Side-chain variants of a minibinder against a nuclear transport factor 2 family protein

The site on this target, a nuclear transport factor 2 family protein from Actinomycetes, posed a problem of mixed chemistry. Its strands and helices presented nonpolar side chains close to arginines and carboxylates, so a binder had to cover greasy surface while leaving charged groups paired or in water. Every effect on binding described here came from a model that predicts structures, and neither the structures nor the outcomes were measured in a laboratory.

Target sequence: MVIGSATDVAARFACADVVRASFQLIDDGHAAQAAGLYTVDGTLTLSDATKQVGDVTLRGADLHGAMLEREAAARTTVHVLTPSAFRLTGPDVAESDCHLQLYVLGDDRSASPRPRALSQVRDVLARGADGAWRISARRITILAGSR

Starting binder, 75 residues: MSEKERKIEELKREGFPLLGKYMQSIQFGSKDDDDEELMDLYDEVERVYVNAEKYSEEELDRAIELVEEAERIQR

Backbone model:
Amino acid sequence: MVIGSATDVAARFACADVVRASFQLIDDGHAAQAAGLYTVDGTLTLSDATKQVGDVTLRGADLHGAMLEREAAARTTVHVLTPSAFRLTGPDVAESDCHLQLYVLGDDRSASPRPRALSQVRDVLARGADGAWRISARRITILAGSR
Amino acid sequence: MSEKERKIEELKREGFPLLGKYMQSIQFGSKDDDDEELMDLYDEVERVYVNAEKYSEEELDRAIELVEEAERIQR
């Protein structure tokens, strides 16, 4: 895998922007808009490596519905992402792998924040005919949790 | 199918949607995160769910009851 090649640079920035925007929209109270960063058939899979509960996969209306539910909750969150390990796997297909800490901020802003979870985010992204990169498959795996 | 096996199947069937929502809460945050009693119910259901074969029929019954209670609280 070649990281940082000239052919990868524009795609890397575009994909990194999509990955960041997908979480920042949630934190900014626009979670329903984050669903639009997925391809039409795009999936979100939630997994917990610390437990054997089984995975949950959301797509289409179920994905949009989960984002609407999150937006309606009006919780204050911050998703803190590492830079991605990025790789083009085809001319219009890329992979991004990063880590994520989720913070949920309560009403007492003087309290020390603690992460709700540490997770791995593994994305497959696709560039559409319109030139826009979107998430075609996302897997978020909880590696450790505070609760 | 034994009685215990039937209870394990029931817990898995009824508990999976609840634990999926809990996992979504962990990933996205939700208003439920401040409800300590609800979070305790999720944790207890999860504890039994994951290792269901190791628990007694009474403990399986209790976990199924907790799933139903958590679902009533969620709306």

The binder met the target through its first two helices and the loop between them. Each trial introduced one or more mutations into the template, meaning the best design up to that point, and was compared with it. Mutations were carried forward only when predicted binding improved.

Trial 1 changed glutamine 27 to phenylalanine in the binder's first helix. The glutamine lay against target Leu46 and Ile140 and made a backbone hydrogen bond to His79. Computed binding to the target was essentially unaltered, and the template was kept. The ring touched target Leu46, Ile140 and Ile142, but the hydrogen bond was absent, so added nonpolar contact may have offset a polar loss.

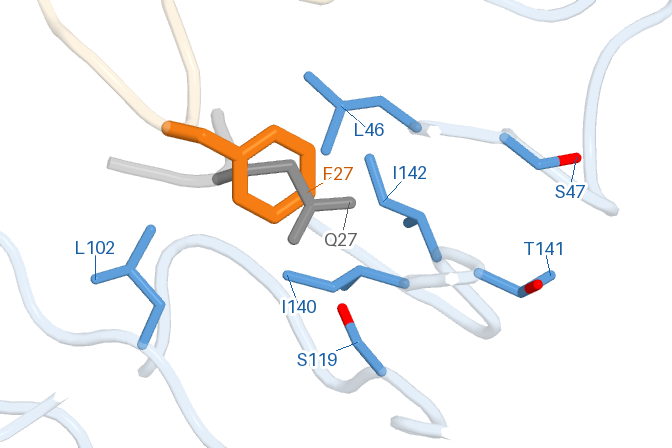
Glutamine 27 to phenylalanine, with the old side chain in gray, the new one in orange, and target residues including Leu46, Ile140 and Ile142 in blue. Only one of the repeated predictions is pictured each time, with dashes for its possible hydrogen bonds; the text counts only contacts that most of the models share.

Trial 2 combined methionine 23 to lysine, phenylalanine 28 to valine and serine 30 to arginine. In the first helix, Met23 touched target Leu46 and Ser47, while Phe28 sat among target Ile26, Leu44, Met67 and Arg70. Ser30, in the loop, made a backbone hydrogen bond to target Arg75. Carrying all three, the binder was predicted to interact far more weakly than the template. No reliable pose emerged. Placing charge beside nonpolar surface and removing a ring could both have been costly, but the effects were not separable.

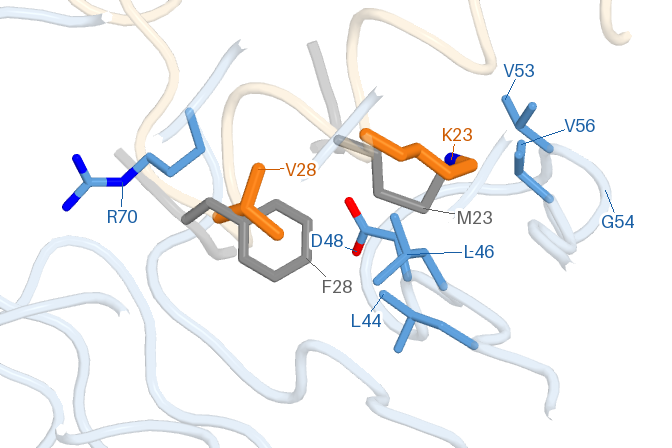
Phenylalanine 28 to valine and methionine 23 to lysine, with target Leu44, Leu46, Val56 and Arg70.

Trial 3 changed only methionine 23 to phenylalanine, at the contact with target Leu46 and Ser47. With phenylalanine in place, modelled binding was weaker than for the template. The binder could not be placed with confidence, so a poor fit of the rigid ring against the target strand remained a conjecture.

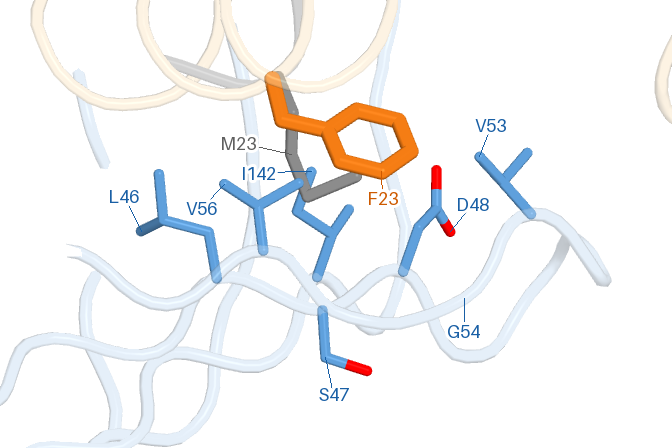
Methionine 23 to phenylalanine, with target Leu46, Ser47 and Val53.

Trial 4 changed methionine 23 to leucine, again beside target Leu46 and Ser47. The computation gave weaker binding, with no dependable geometry. Because leucine is also nonpolar and similar in size, the flexibility of methionine may have mattered in this template.

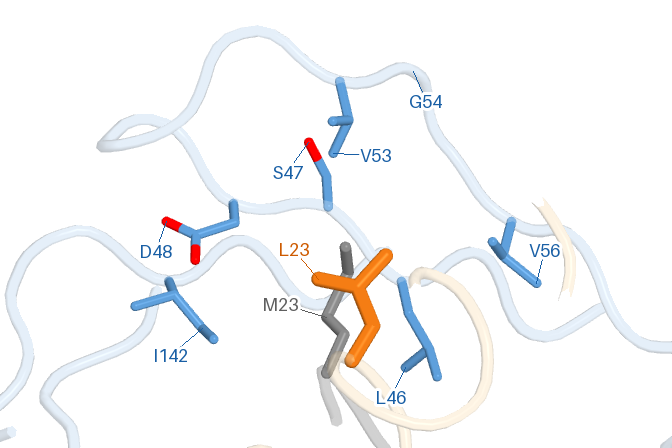
Methionine 23 to leucine, with target Leu46, Ser47 and Val56.

Trial 5 changed phenylalanine 28 to glycine, where the ring had contacted target Ile26, Leu44, Met67 and Arg70. Carrying glycine, the binder formed a predicted interaction far weaker than that of the template. Its position on the target was unresolved. Glycine probably left a hydrophobic pocket empty and may also have loosened the helix end.

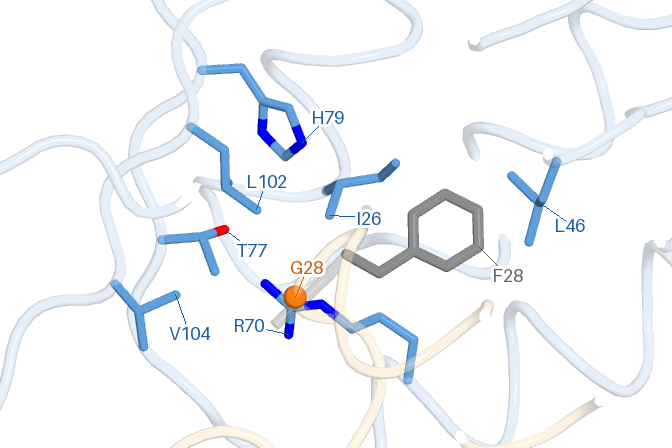
Phenylalanine 28 to glycine, with target Ile26, Leu46, Arg70 and His79.

Trial 6 changed glutamine 27 to arginine, at the position adjoining target Leu46, His79 and Ile140. With arginine there, binding was expected to be far weaker than for the template. No trustworthy complex was obtained. Since phenylalanine had been tolerated, the likely difficulty was burying a positive charge among nonpolar side chains.

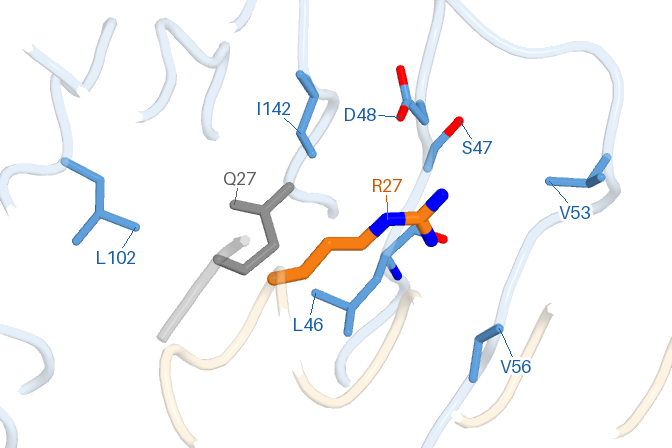
Glutamine 27 to arginine, with target Leu46, Leu102 and Ile142.

Trial 7 changed valine 50 to serine in the second helix, where valine rested on Gln52 in a target loop. Tighter binding was computed, and this variant became the template. Serine kept the contact and added a hydrogen bond to the Gln52 backbone, while binder Phe16 reached target Val53. Either the hydroxyl or the smaller side chain could have helped the loop settle against the binder.

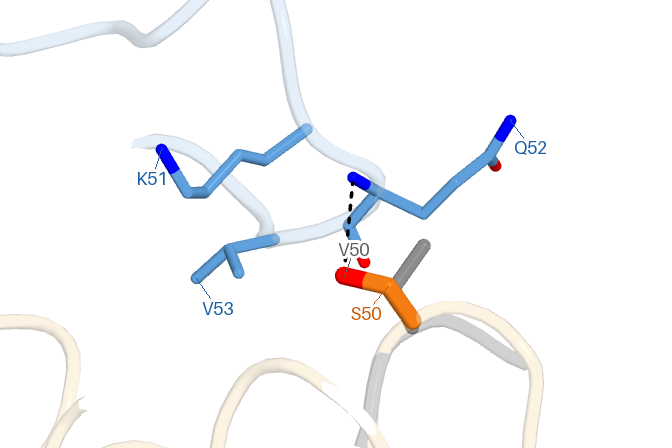
Valine 50 to serine, with target Lys51, Gln52 and Val53.

Trial 8 changed the neighboring tyrosine 49 to asparagine; the tyrosine leaned on target Val53. Carrying this mutation, the binder was modelled as binding more weakly than the template. Asparagine made no persistent contact, presumably being too short and polar to cover the valine.

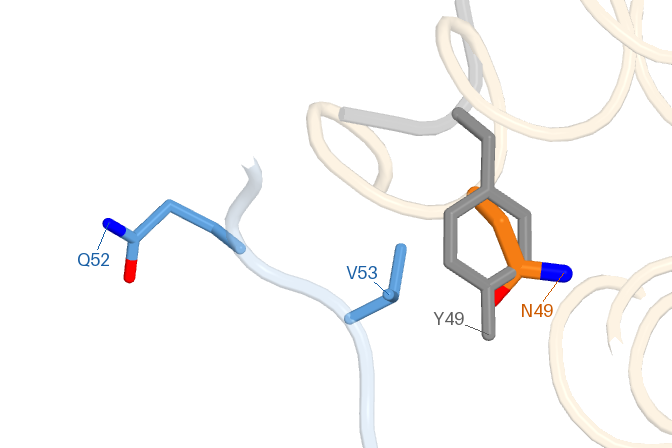
Tyrosine 49 to asparagine, with target Gln52 and Val53.

Trial 9 changed aspartate 32 to tyrosine at a binder loop position without lasting target contact. With tyrosine in place, predicted binding was stronger than for the template, and the mutation was carried forward. Tyr32 found no steady partner either, although binder Phe28 gained contacts with target Ile26, Leu46 and Ile140. Local contacts did not explain the result; an effect on loop conformation was possible.

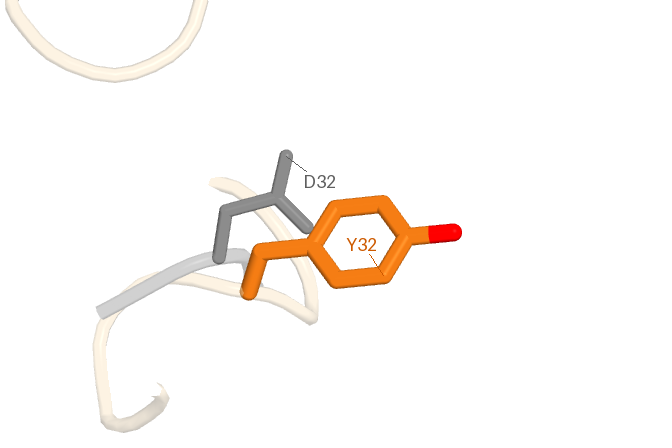
Aspartate 32 to tyrosine, with no target residue near enough to be drawn.

Trial 10 changed aspartate 40 to tryptophan in the second helix, where the aspartate formed a salt bridge with target Arg147. Computed binding was about the same, and the template stood. Tryptophan did not engage the target, and binder Glu36 and Met39 also lost hold of Arg147. The salt bridge thus seemed dispensable, perhaps because binder Asp43 could still pair with the arginine.

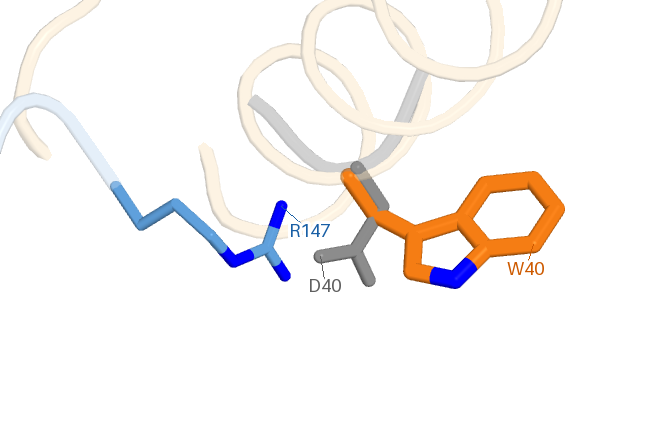
Aspartate 40 to tryptophan, with target Arg147.

Trial 11 changed tyrosine 22 to methionine in the first helix, where the tyrosine only grazed target Arg147. Carrying methionine, the binder roughly matched the template in predicted binding and did not replace it. Met22 had no regular target contact, consistent with a peripheral position.

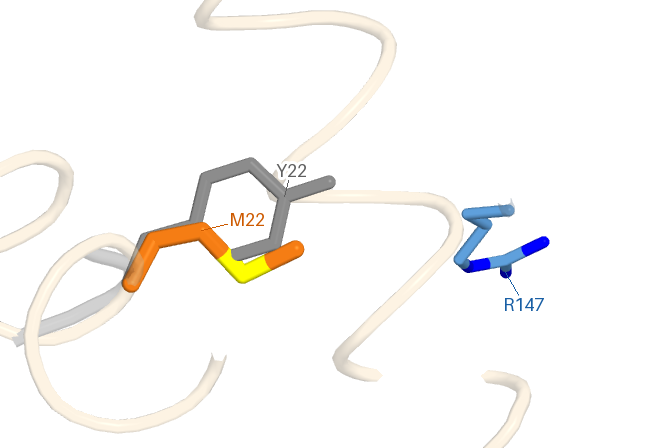
Tyrosine 22 to methionine, with target Arg147.

Trial 12 combined aspartate 33 to glutamate, methionine 39 to glutamate and glutamate 46 to leucine. In the loop, Asp33 touched target Val104 and paired with Arg116; in the second helix, Met39 lay against target Arg147 and Glu46 against target Lys51. With these mutations in place, modelled binding was far weaker than for the template. Yet Glu33 formed salt bridges with target Arg75 and Arg116, Glu39 paired with target Arg147, and Leu46 met target Val53 and Gly54. The Val104 contact disappeared, as did binder Leu19's contact with target Val53 and a hydrogen bond from binder Gln27 to target Ser119. These losses may have outweighed the new ion pairs, though no single mutation could be blamed.

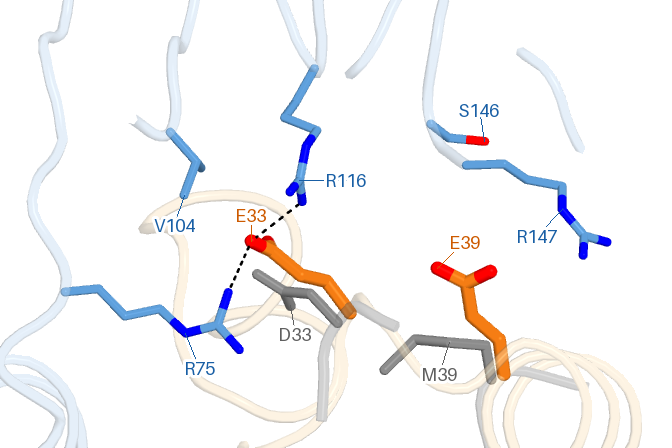
Aspartate 33 to glutamate and methionine 39 to glutamate, with the old binder laid onto the new pose beside target Arg75, Val104, Arg116 and Arg147.

Trial 13 changed serine 25 to tryptophan in the first helix, where serine hydrogen-bonded to target Arg116. The computation indicated tighter binding, and the variant became the template. Tryptophan bonded instead to target Glu69, while binder Gln24 gained contact with target Leu58, and binder Ile26 with target Arg116 and Arg147. An indole NH suits a carboxylate partner, and the larger residue may also have seated the helix more closely.

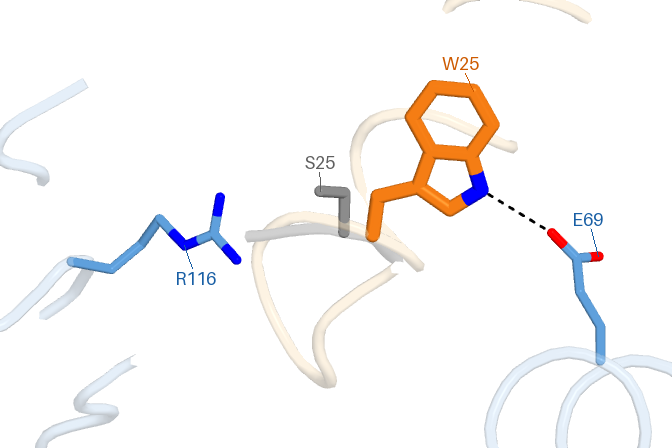
Serine 25 to tryptophan, with target Glu69 and Arg116.

Trial 14 changed phenylalanine 28 to glutamine. The ring was by then surrounded by target Ile26, Leu44, Leu46, Met67, Arg70 and Ile140. Carrying glutamine, the binder was expected to interact far more weakly than the template. Only the contact and backbone hydrogen bond with Arg70 survived at this position, suggesting that its value lay mainly in nonpolar packing that an amide could not supply.

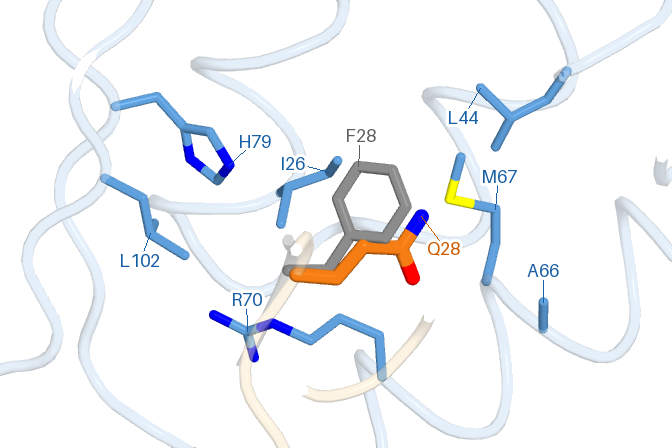
Phenylalanine 28 to glutamine, with target Ile26, Leu44, Met67 and Arg70.

Trial 15 combined glutamine 24 to phenylalanine, isoleucine 26 to lysine and leucine 41 to methionine. In the binder's first helix, Gln24 touched target Leu46 and Leu58, and Ile26 touched target Arg116, Ile142 and Arg147. Leu41, in the second helix, had no stable target contact. With all three in place, predicted binding was stronger than for the template, and the set was carried forward. Phe24 kept the glutamine's partners and added target Leu44, Ala66, Met67 and Arg70. Lys26 stayed against target Ile142 and formed a salt bridge with Asp48, while Met41 remained unengaged. Fuller hydrophobic packing and the new charge pair were both plausible contributors, but neither was tested alone.

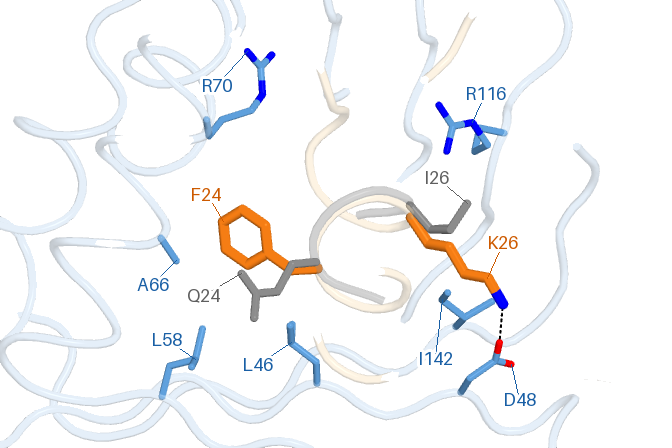
Glutamine 24 to phenylalanine and isoleucine 26 to lysine, with target Leu46, Asp48, Leu58, Ala66 and Ile142.

Trial 16 changed serine 50 to alanine, where serine touched target Gln52 and hydrogen-bonded to its backbone. Computed binding was essentially unchanged, and serine was retained. Alanine preserved the contact without the bond, which suggested that small size mattered more here than the hydroxyl.

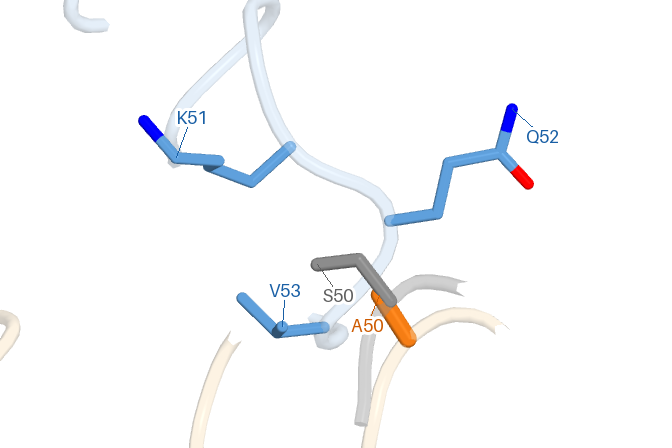
Serine 50 to alanine, with target Lys51, Gln52 and Val53.

Trial 17 changed methionine 23 to leucine in a template where methionine contacted target Leu46, Ser47 and Val53. Carrying leucine, the binder formed a modelled interaction about equal to that of the template, which was kept. Leucine lay against target Leu46, Ser47, Asp48 and Val56. The contrast with trial 4 implied a dependence on context; the intervening mutations may have anchored the helix well enough to accommodate a branched side chain.

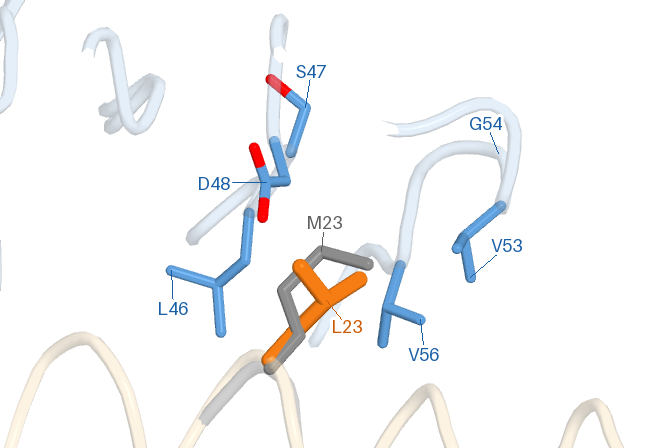
Methionine 23 to leucine, with target Leu46, Ser47, Asp48 and Val56.

Trial 18 changed phenylalanine 28 to histidine. The phenylalanine contacted target Phe23, Ile26, Leu44 and Ile140 and made a backbone hydrogen bond to Arg70. With histidine in place, binding was predicted to be weaker than for the template. Histidine held on to target Phe23, Ile26 and Arg70 and added a hydrogen bond to His79, but lost Leu44 and Ile140. The new bond apparently did not repay the packing given up by a smaller, more polar ring.

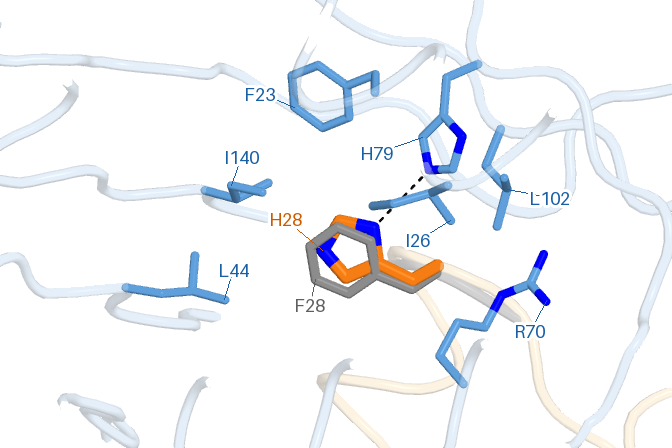
Phenylalanine 28 to histidine, with target Phe23, Ile26, Leu44, His79 and Ile140.

The best design overall was that of trial 15, whose predicted binding was far stronger than that of the starting binder and whose interface was modelled with confidence. It differed from the start at Phe24, Trp25, Lys26, Tyr32, Met41 and Ser50.

Final sequence: MSEKERKIEELKREGFPLLGKYMFWKQFGSKYDDDEELMDMYDEVERVYSNAEKYSEEELDRAIELVEEAERIQR

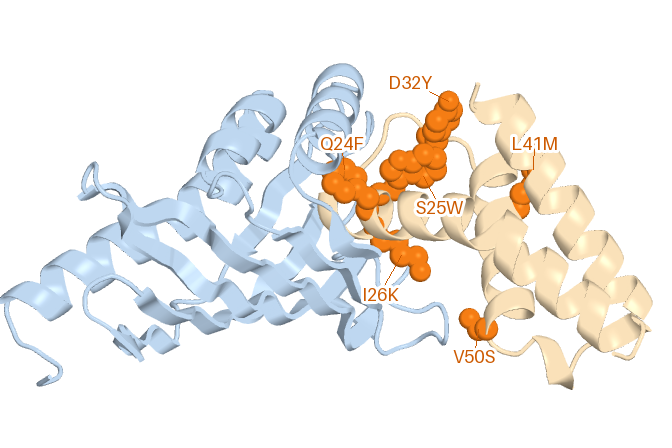
The whole final complex, with the target in pale blue, the binder in pale orange and the side chains that differ from the start as orange spheres.

Taken together, the predictions favored a first helix that filled the nonpolar space between the target's strands and helices. Binder position 28 was best served by phenylalanine, position 27 accepted glutamine or phenylalanine, and position 23 suited methionine, with leucine tolerated only in the later template. Tryptophan was preferred to serine at 25. Phenylalanine at 24 and lysine at 26, the latter facing target Asp48, were favored as part of a combined change. Farther out, the predictions favored tyrosine at 49 against target Val53, a small residue at 50 beside target Gln52 and, for unclear reasons, tyrosine at 32. Binder aspartates 33, 34, 40 and 43 complemented the target's arginines, although Asp40 was replaceable. The predictions argued against glycine or polar residues at 28, arginine at 27, phenylalanine at 23 and asparagine at 49, and against counting on extra salt bridges or hydrogen bonds to compensate for lost nonpolar packing.